# Engineering a nanobody against a ribbon-helix-helix antitoxin

The target is a ribbon-helix-helix domain protein from Lentilactobacillus, the antitoxin component of a toxin-antitoxin system. Its site combines helical residues with an adjoining loop, offering both acidic and hydrophobic side chains.

Target sequence: MLLQETKDYIKDVLLPDRMNGYNSANDIAVEVLDDIEFFGEGDELSRPTRLARNIAANRKEFTDYVVKAFQDVEADNGSD

Starting nanobody (VHH): QVQLVESGGGLVQAGGSLRLSCAVSGRTSSIKAVGWFRQAPGKEREFVATISVLLGSTLYADSVKGRFTISRDTAKNMVFLQMNSLKIEDTALYYCAVALSYTRSRPTSPEDYDYWGQGTQVTVSS

Folding the sequences together gives this model.
Amino acid sequence: MLLQETKDYIKDVLLPDRMNGYNSANDIAVEVLDDIEFFGEGDELSRPTRLARNIAANRKEFTDYVVKAFQDVEADNGSD
Amino acid sequence: QVQLVESGGGLVQAGGSLRLSCAVSGRTSSIKAVGWFRQAPGKEREFVATISVLLGSTLYADSVKGRFTISRDTAKNMVFLQMNSLKIEDTALYYCAVALSYTRSRPTSPEDYDYWGQGTQVTVSS
């Protein structure tokens, strides 16, 4: 299951950076999965390594969470 | 499109430390990784360290692992290379570089990087 640290990263860092009017929610999820694929889990035990491991072990849940969080931001921005 | 300026090089005794800086400017939104490479006279450019922009994952050449640390200050678009326990073999011109796309696993080759700084000299003496 996704760690709270990973959920916080998605909401507080990933989406603010990558929701730019051109990226779909799936595009954003794929960018992160590609980063993991091309870097692997990294060489150090650190927050980025923990995030990469958690996401790699939970790819479907990660993608679903990015989609849901993206939709929540769109609903808030399009709200009254 | 992207400009890179290295600083922090100099002369240092073996066993000493230096911190290199790379200021990244221009169209930075497409950057996937920022890396450090080095080139000694008569040798090809070799990989030192790289950091991913999205997750901050790091990779190091075996020859520097445990001695060098790459880090990033996202607010200032700065990347640093902290070099400890320096050896005479670390003497080289150090370049920072940015990759705009991933072309293969582990972006540890110069061919994976699209824009380069002009380099900063590190000289380690005995």

Residues are numbered sequentially along each chain, not by an antibody scheme. Every structure and binding outcome here is computed rather than measured.

In the starting model, the binder's A33, T50, S52, S57, L59, Y102 and P107 surround target F39. Binder S52 and Y102 hydrogen-bond to target D35, binder K32 forms a salt bridge with target E31, and binder L54 and L55 lie against the helices. Binder T58 and Y60 reach the target's loop at D43 and E44. All mutations are in the binder, and the starting design is the first running best.

## Mutant 1: S57D

Per the model, binding after S57D moves downward. In CDR2, S57 rests against target F39. Aspartate keeps that contact, adds target P48 and hydrogen-bonds to target T49, while binder R106 loses its backbone hydrogen bond to target F38. A negative charge is probably a poor fit for this partly nonpolar spot on an acidic protein.

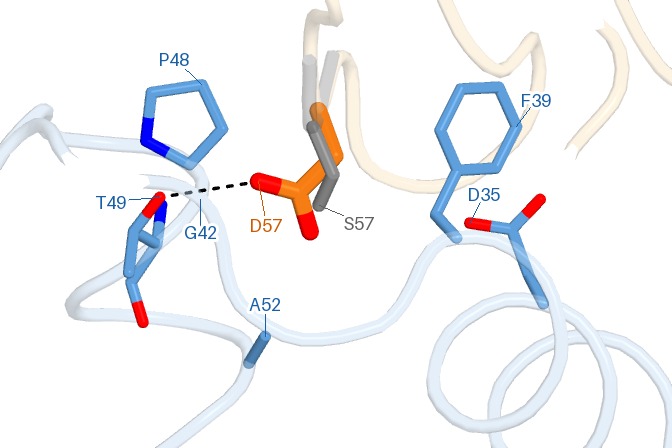
S57D near target D35, F39, P48 and T49, with the old side chain gray, the new one orange and target residues blue, as in all close-ups. Dashes in these pictures mark polar contacts in a single prediction; the discussion ignores those that don't recur across predictions.

## Mutant 2: P107S

Given P107S, the binder is predicted to bind about as well as before. The CDR3 proline lies against target F39, and serine touches both F38 and F39. Elsewhere, binder Y102 leaves F39, and the backbone hydrogen bonds from binder S29 and R106 disappear. Proline seems dispensable here, but the mutation is not kept.

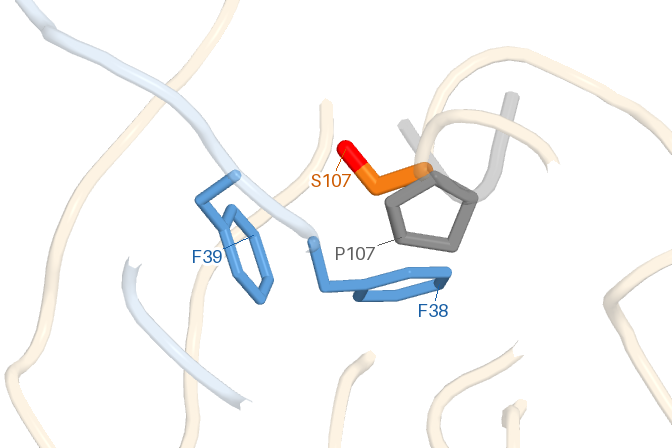
P107S beside target F38 and F39.

## Mutant 3: K32R + T50L + S52M + Y102D

With K32R + T50L + S52M + Y102D, predicted binding falls steeply. The mutant has no reliable placement, so its contacts are unknown. The mutations remove the S52 and Y102 hydroxyls that bond to target D35, and aspartate would bring a like charge toward target D34 and D35. Either could hurt, but neither is separated from the changes facing target E31 and F39.

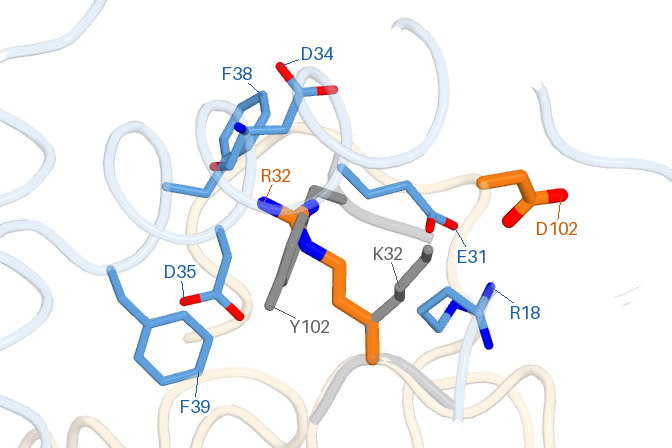
Y102D and K32R laid onto the earlier design's pose, near target E31, D34, D35 and F38.

## Mutant 4: S52Q + L55I + R104P + R106Y

If S52Q + L55I + R104P + R106Y goes ahead, the running best is expected to remain much the better binder. The model cannot settle on a pose. Glutamine may be too long for the place S52 holds between target D35 and F39, while isoleucine reshapes a hydrophobic contact. The CDR3 mutations near target F38 could also contribute.

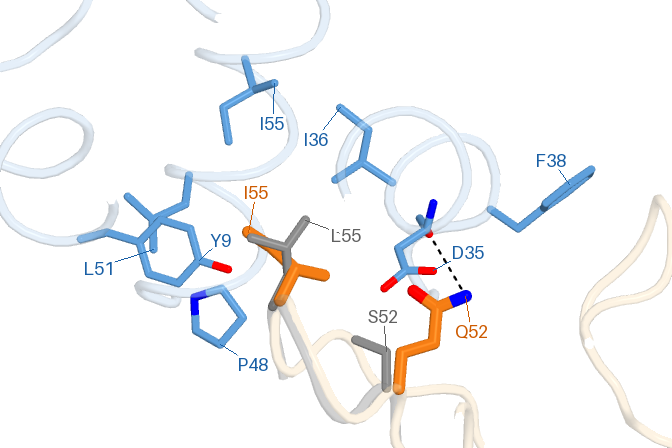
Binder mutations L55I and S52Q near target Y9, D35, I36 and L51.

## Mutant 5: L55F

Benchmarked against the running best, L55F ranks lower for predicted binding. In CDR2, leucine nestles among target Y9, V32, I36, L51 and A52, whereas the phenylalanine mutant has no dependable pose. Both side chains are hydrophobic, so shape is the likely issue: a rigid ring may not fit where leucine does.

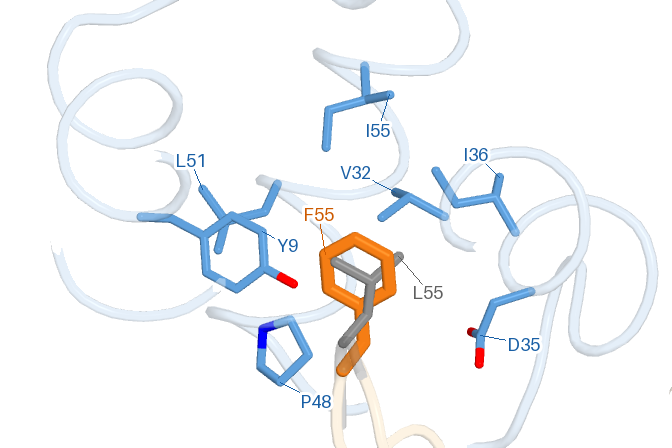
L55F among target Y9, V32, I36 and L51.

## Mutant 6: S29D + T103S

If S29D + T103S is applied, computed binding goes up. In CDR1, aspartate retains serine's backbone hydrogen bond to target R18. In CDR3, T103 has no stable contact, and S103 only grazes target F38. Binder P107 gains F38, while Y102 loses target F39 and R106 loses its backbone bond. These shifts do not clearly explain the gain or credit either mutation. The pair enters the running best.

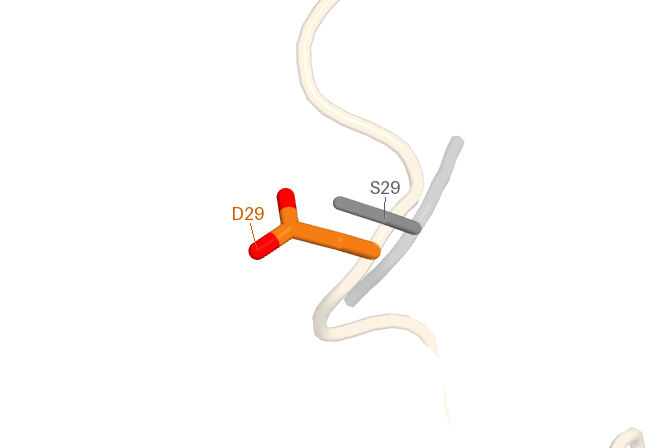
S29D, with no target residue close enough to be drawn.

## Mutant 7: D29W + L54M + L55M + S57W

Per the model, binding after D29W + L54M + L55M + S57W moves sharply downward. No trustworthy pose emerges. L54 normally lies against target R18, E31, V32 and D35, with L55 beside it on the hydrophobic patch. Flexible methionines may fill these places less snugly, and the tryptophans add considerable bulk, but the individual effects are unknown.

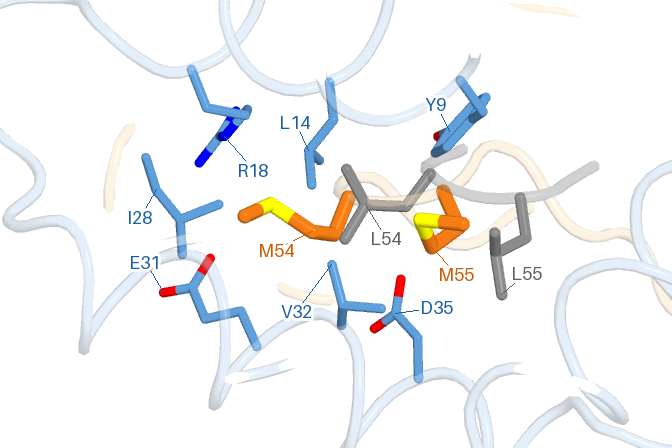
L54M and L55M near target Y9, R18, E31, V32 and D35.

## Mutant 8: K32R + G56F + L59R + Y102K

Given K32R + G56F + L59R + Y102K, the binder is predicted to bind far worse. R32 trades the salt bridge with target E31 for one with D34 and touches F38. R59 stays on target F39 and bonds to its backbone, while F56, like glycine, merely brushes target P48. K102 holds none of tyrosine's contacts with target D34, D35 and F38. That loss is a plausible cause, though not isolated, and added positive charge does not rescue the mutant.

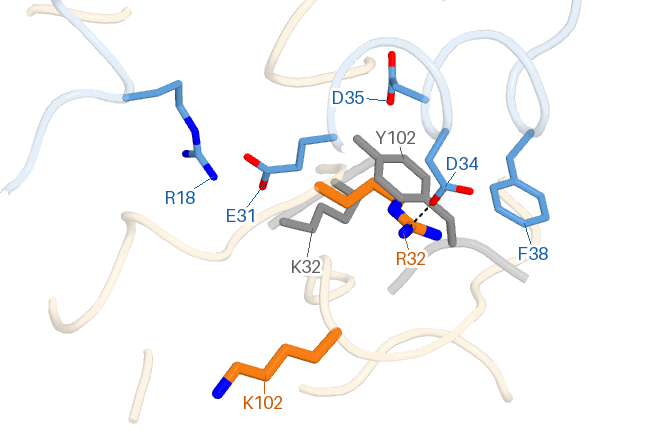
K32R and Y102K near target E31, D34, D35 and F38.

## Mutant 9: S57L

With S57L, predicted binding rises. Serine contacts only target F39, but leucine reaches D35, I36, F39, P48 and A52. The backbones of binder L54 and L55 also gain hydrogen bonds to D35. Together with the S57D result, this suggests a hollow that prefers nonpolar bulk to negative charge. S57L joins the running best.

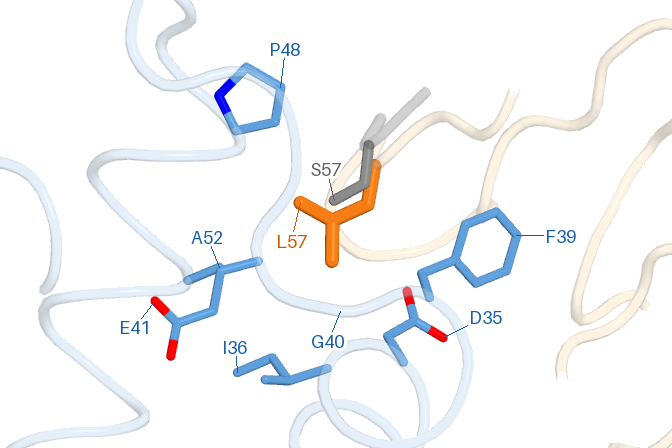
S57L among target D35, I36, F39, P48 and A52.

## Mutant 10: S105L

If S105L goes ahead, the running best is expected to stay the better binder. Either side chain at this CDR3 position only skims target F38, so leucine apparently buries little. Meanwhile, binder S52 and L57 lose packing against target D35, and L54 loses its backbone bond there. The cost may be indirect.

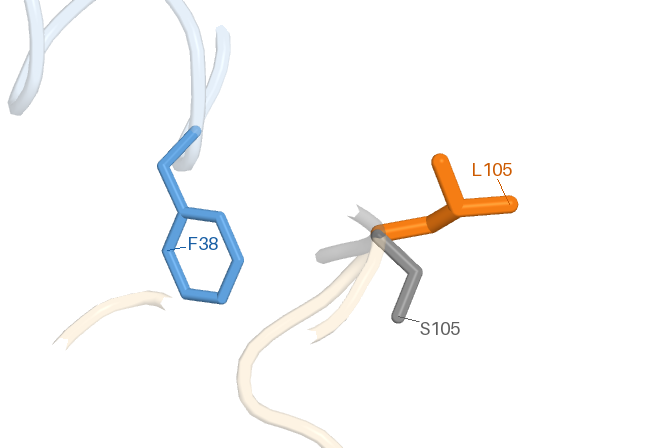
S105L beside target F38.

## Mutant 11: T50F + L55K + L57V + Y102D

Benchmarked against the running best, T50F + L55K + L57V + Y102D ranks far lower for predicted binding. Its placement is uncertain. Lysine would put a charge against target V32 and I36, and aspartate would face target D34 and D35. Around target F39, position 50 grows while 57 shrinks. Any of these could contribute.

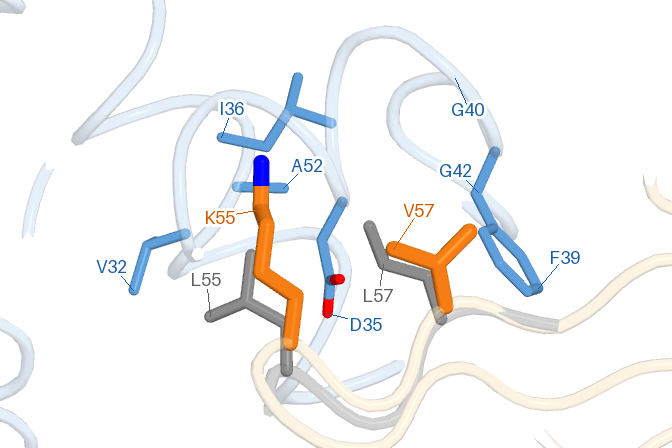
L55K and L57V laid onto the earlier design's pose, near target V32, I36, F39 and A52.

## Mutant 12: S103G + R106I

If S103G + R106I is applied, computed binding goes down. Both CDR3 positions touch target F38 only lightly before and after, and position 106 loses its faint contact with F39. Binder P107 comes off F38, and L57 off target D35. Glycine's flexibility or isoleucine's branching may unsettle the loop.

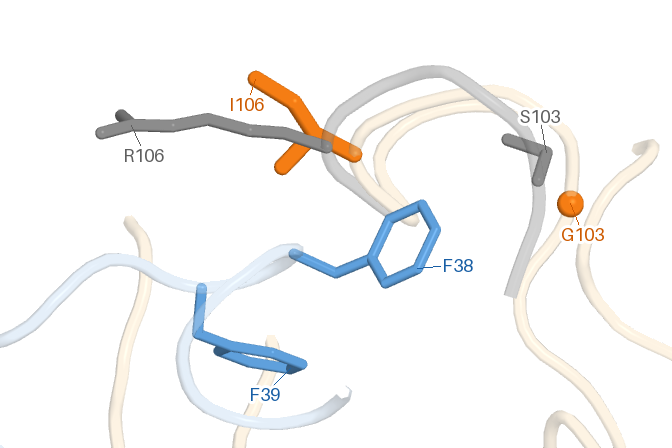
R106I and S103G near target F38 and F39.

## Mutant 13: T58F

Per the model, binding after T58F moves downward. This CDR2 threonine hardly meets target F39, while phenylalanine leans on target E44. A nonpolar ring is probably a poor partner for that carboxylate, although the contacts alone do not establish the cause.

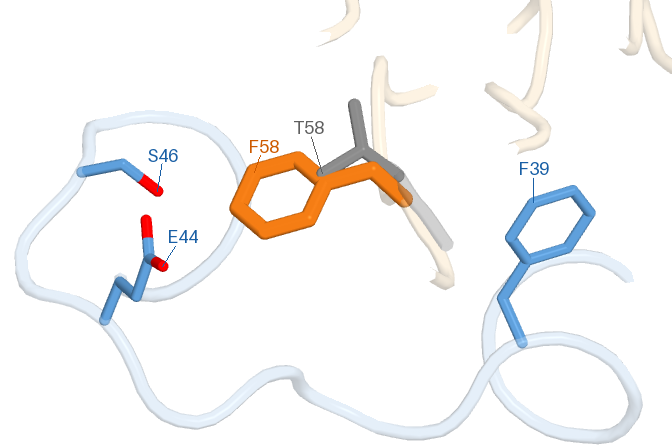
T58F near target F39, E44 and S46.

## Mutant 14: L57I + S105L + S109N + D112V

Given L57I + S105L + S109N + D112V, the binder is predicted to bind better. I57 holds target I36 and F39, a narrower footprint than leucine's. In CDR3, V112 packs against target F38 where aspartate had no stable contact, L105 still just grazes F38, and position 109 stays unengaged. Binder T58 gains hydrogen bonds to target D43 and E44, while L54 loses its backbone bonds to target Y9 and D35.

Exchanging an acid for a nonpolar contact plausibly helps against this acidic target, but no mutation can be credited individually, and S105L alone lowered predicted binding. All four pass into the running best.

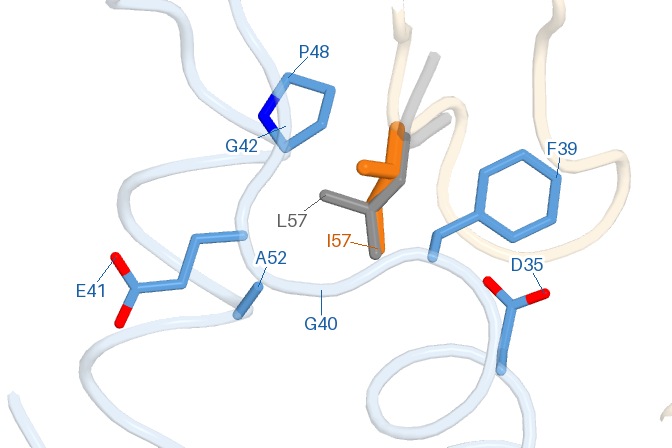
L57I near target D35, F39, P48 and A52.

## Mutant 15: L54A

With L54A, predicted binding drops. Leucine spans target R18, E31, V32 and D35. Alanine keeps only D35 and adds a backbone hydrogen bond to target Y9, while binder Y102 shifts its hydrogen bond from D35 to the E31 backbone. The methyl group appears too small to cover this stretch of helix.

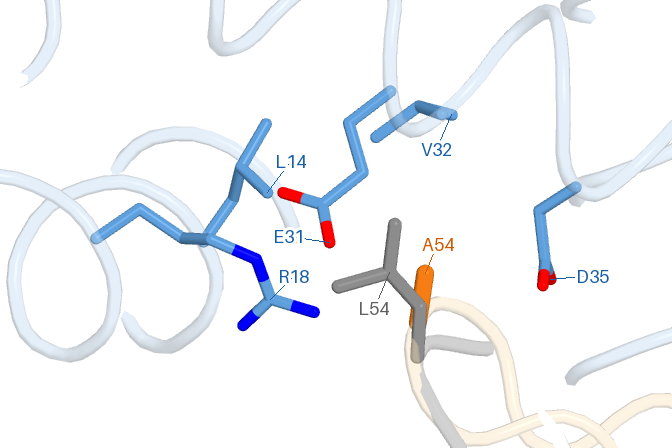
L54A near target L14, R18, E31, V32 and D35.

## Mutant 16: S52T

If S52T goes ahead, the running best is expected to be by far the better binder. Threonine still touches target F39 but lacks serine's hydrogen bond to D35. Binder L55 and T58 also lose backbone bonds to target D35 and D43, and L59 leaves F39. The extra methyl probably crowds a tight space and displaces CDR2, consistent with the poor predictions for mutants containing S52M or S52Q.

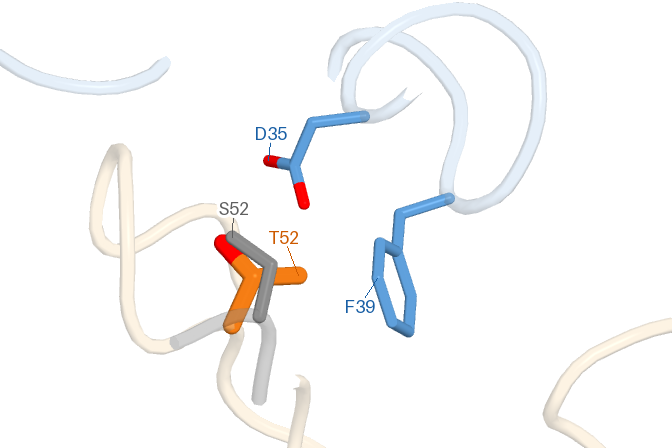
S52T beside target D35 and F39.

## Mutant 17: A33P + T50R + L54I + P107Y

Benchmarked against the running best, A33P + T50R + L54I + P107Y ranks much lower for predicted binding. P33, R50 and Y107 all stay on target F39, with R50 bonding to its backbone, but position 107 loses F38. I54 keeps leucine's partners and adds a backbone bond to target Y9. Binder K32 loses its salt bridge, I57 leaves target I36, and T58 releases target E44. Crowding around F39 may disturb these outlying contacts.

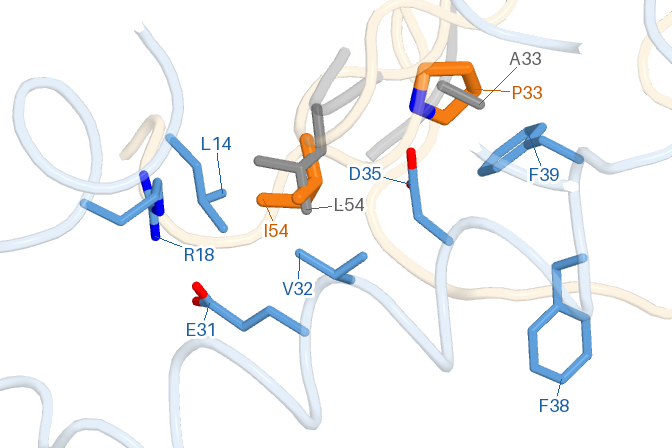
L54I and A33P near target R18, E31, V32, D35 and F39.

## Mutant 18: I51F

If I51F is applied, computed binding stays roughly flat. Both side chains are marginal to target F39, and binder L55 exchanges its backbone bond to target D35 for packing. This CDR2 position seems to contribute little directly, and the running best is unchanged.

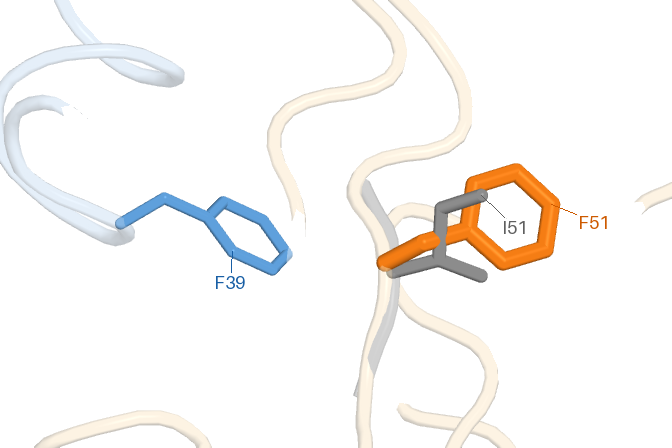
I51F near target F39.

## Mutant 19: S103T + P107L

Per the model, binding after S103T + P107L moves steeply downward. T103 still brushes target F38, and L107 keeps proline's contacts with F38 and F39. Binder L55 and T58, however, lose backbone bonds to target D35 and D43, and L59 leaves target G42. Since serine was tolerated at 107, leucine's bulk is a likelier problem than the loss of proline, though restoring T103 may also matter.

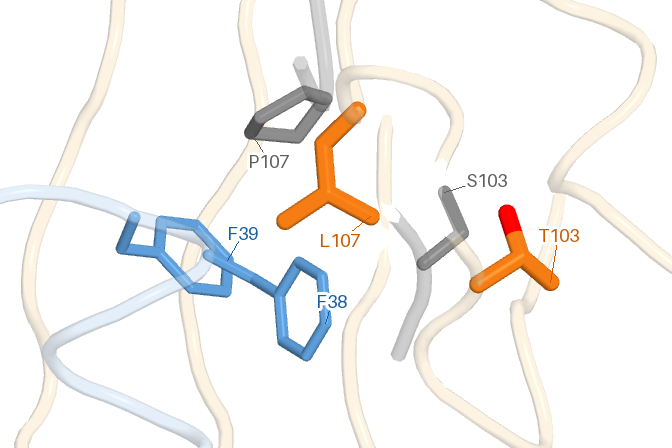
P107L and S103T near target F38 and F39.

## What this target wants from a binder

The overall best is mutant 14, which carries S29D + S57I + T103S + S105L + S109N + D112V relative to the start. It is predicted to bind far better than the starting design, with a confidently modelled interface.

Final sequence: QVQLVESGGGLVQAGGSLRLSCAVSGRTDSIKAVGWFRQAPGKEREFVATISVLLGITLYADSVKGRFTISRDTAKNMVFLQMNSLKIEDTALYYCAVALSYSRLRPTNPEVYDYWGQGTQVTVSS

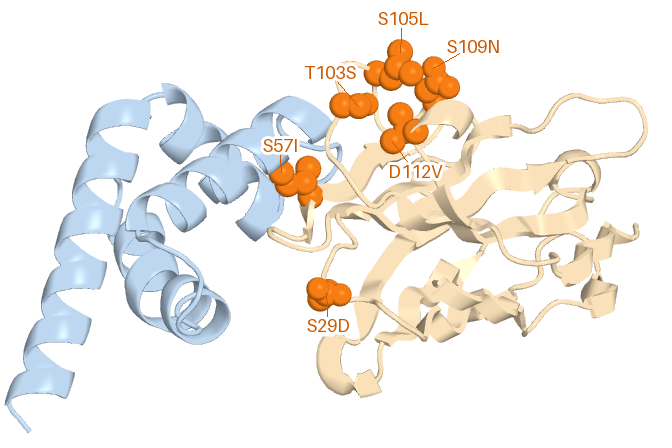
The final complex, with the target pale blue, the binder pale orange and side chains that differ from the start as orange spheres.

The predictions favor an interface built around target F39 and D35, carried largely by CDR2. The clearest preferences are serine at binder position 52, bonding to D35; leucines at 54 and 55, covering the helices; and leucine or isoleucine at 57, against target I36 and F39. Threonine at 58 joins binder Y60 and K65 in holding the acidic loop at target D43 and E44.

The favored design also keeps binder Y102 against target D34, D35 and F38, binder K32 paired with target E31, and compact binder residues at 33, 50 and 107 around F39, with V112 on F38. Support for these choices comes mostly from combined mutations and is less direct.

The models argue against enlarging binder position 52, shrinking 54 to alanine, placing phenylalanine at 55 or 58, or putting an acid at 57. Every mutant with a charged residue at 102 also fares poorly in prediction, always alongside other changes. Although the target is acidic, the predictions favor closely fitted nonpolar side chains and well-placed hydroxyls, and give no support to simply adding positive charge.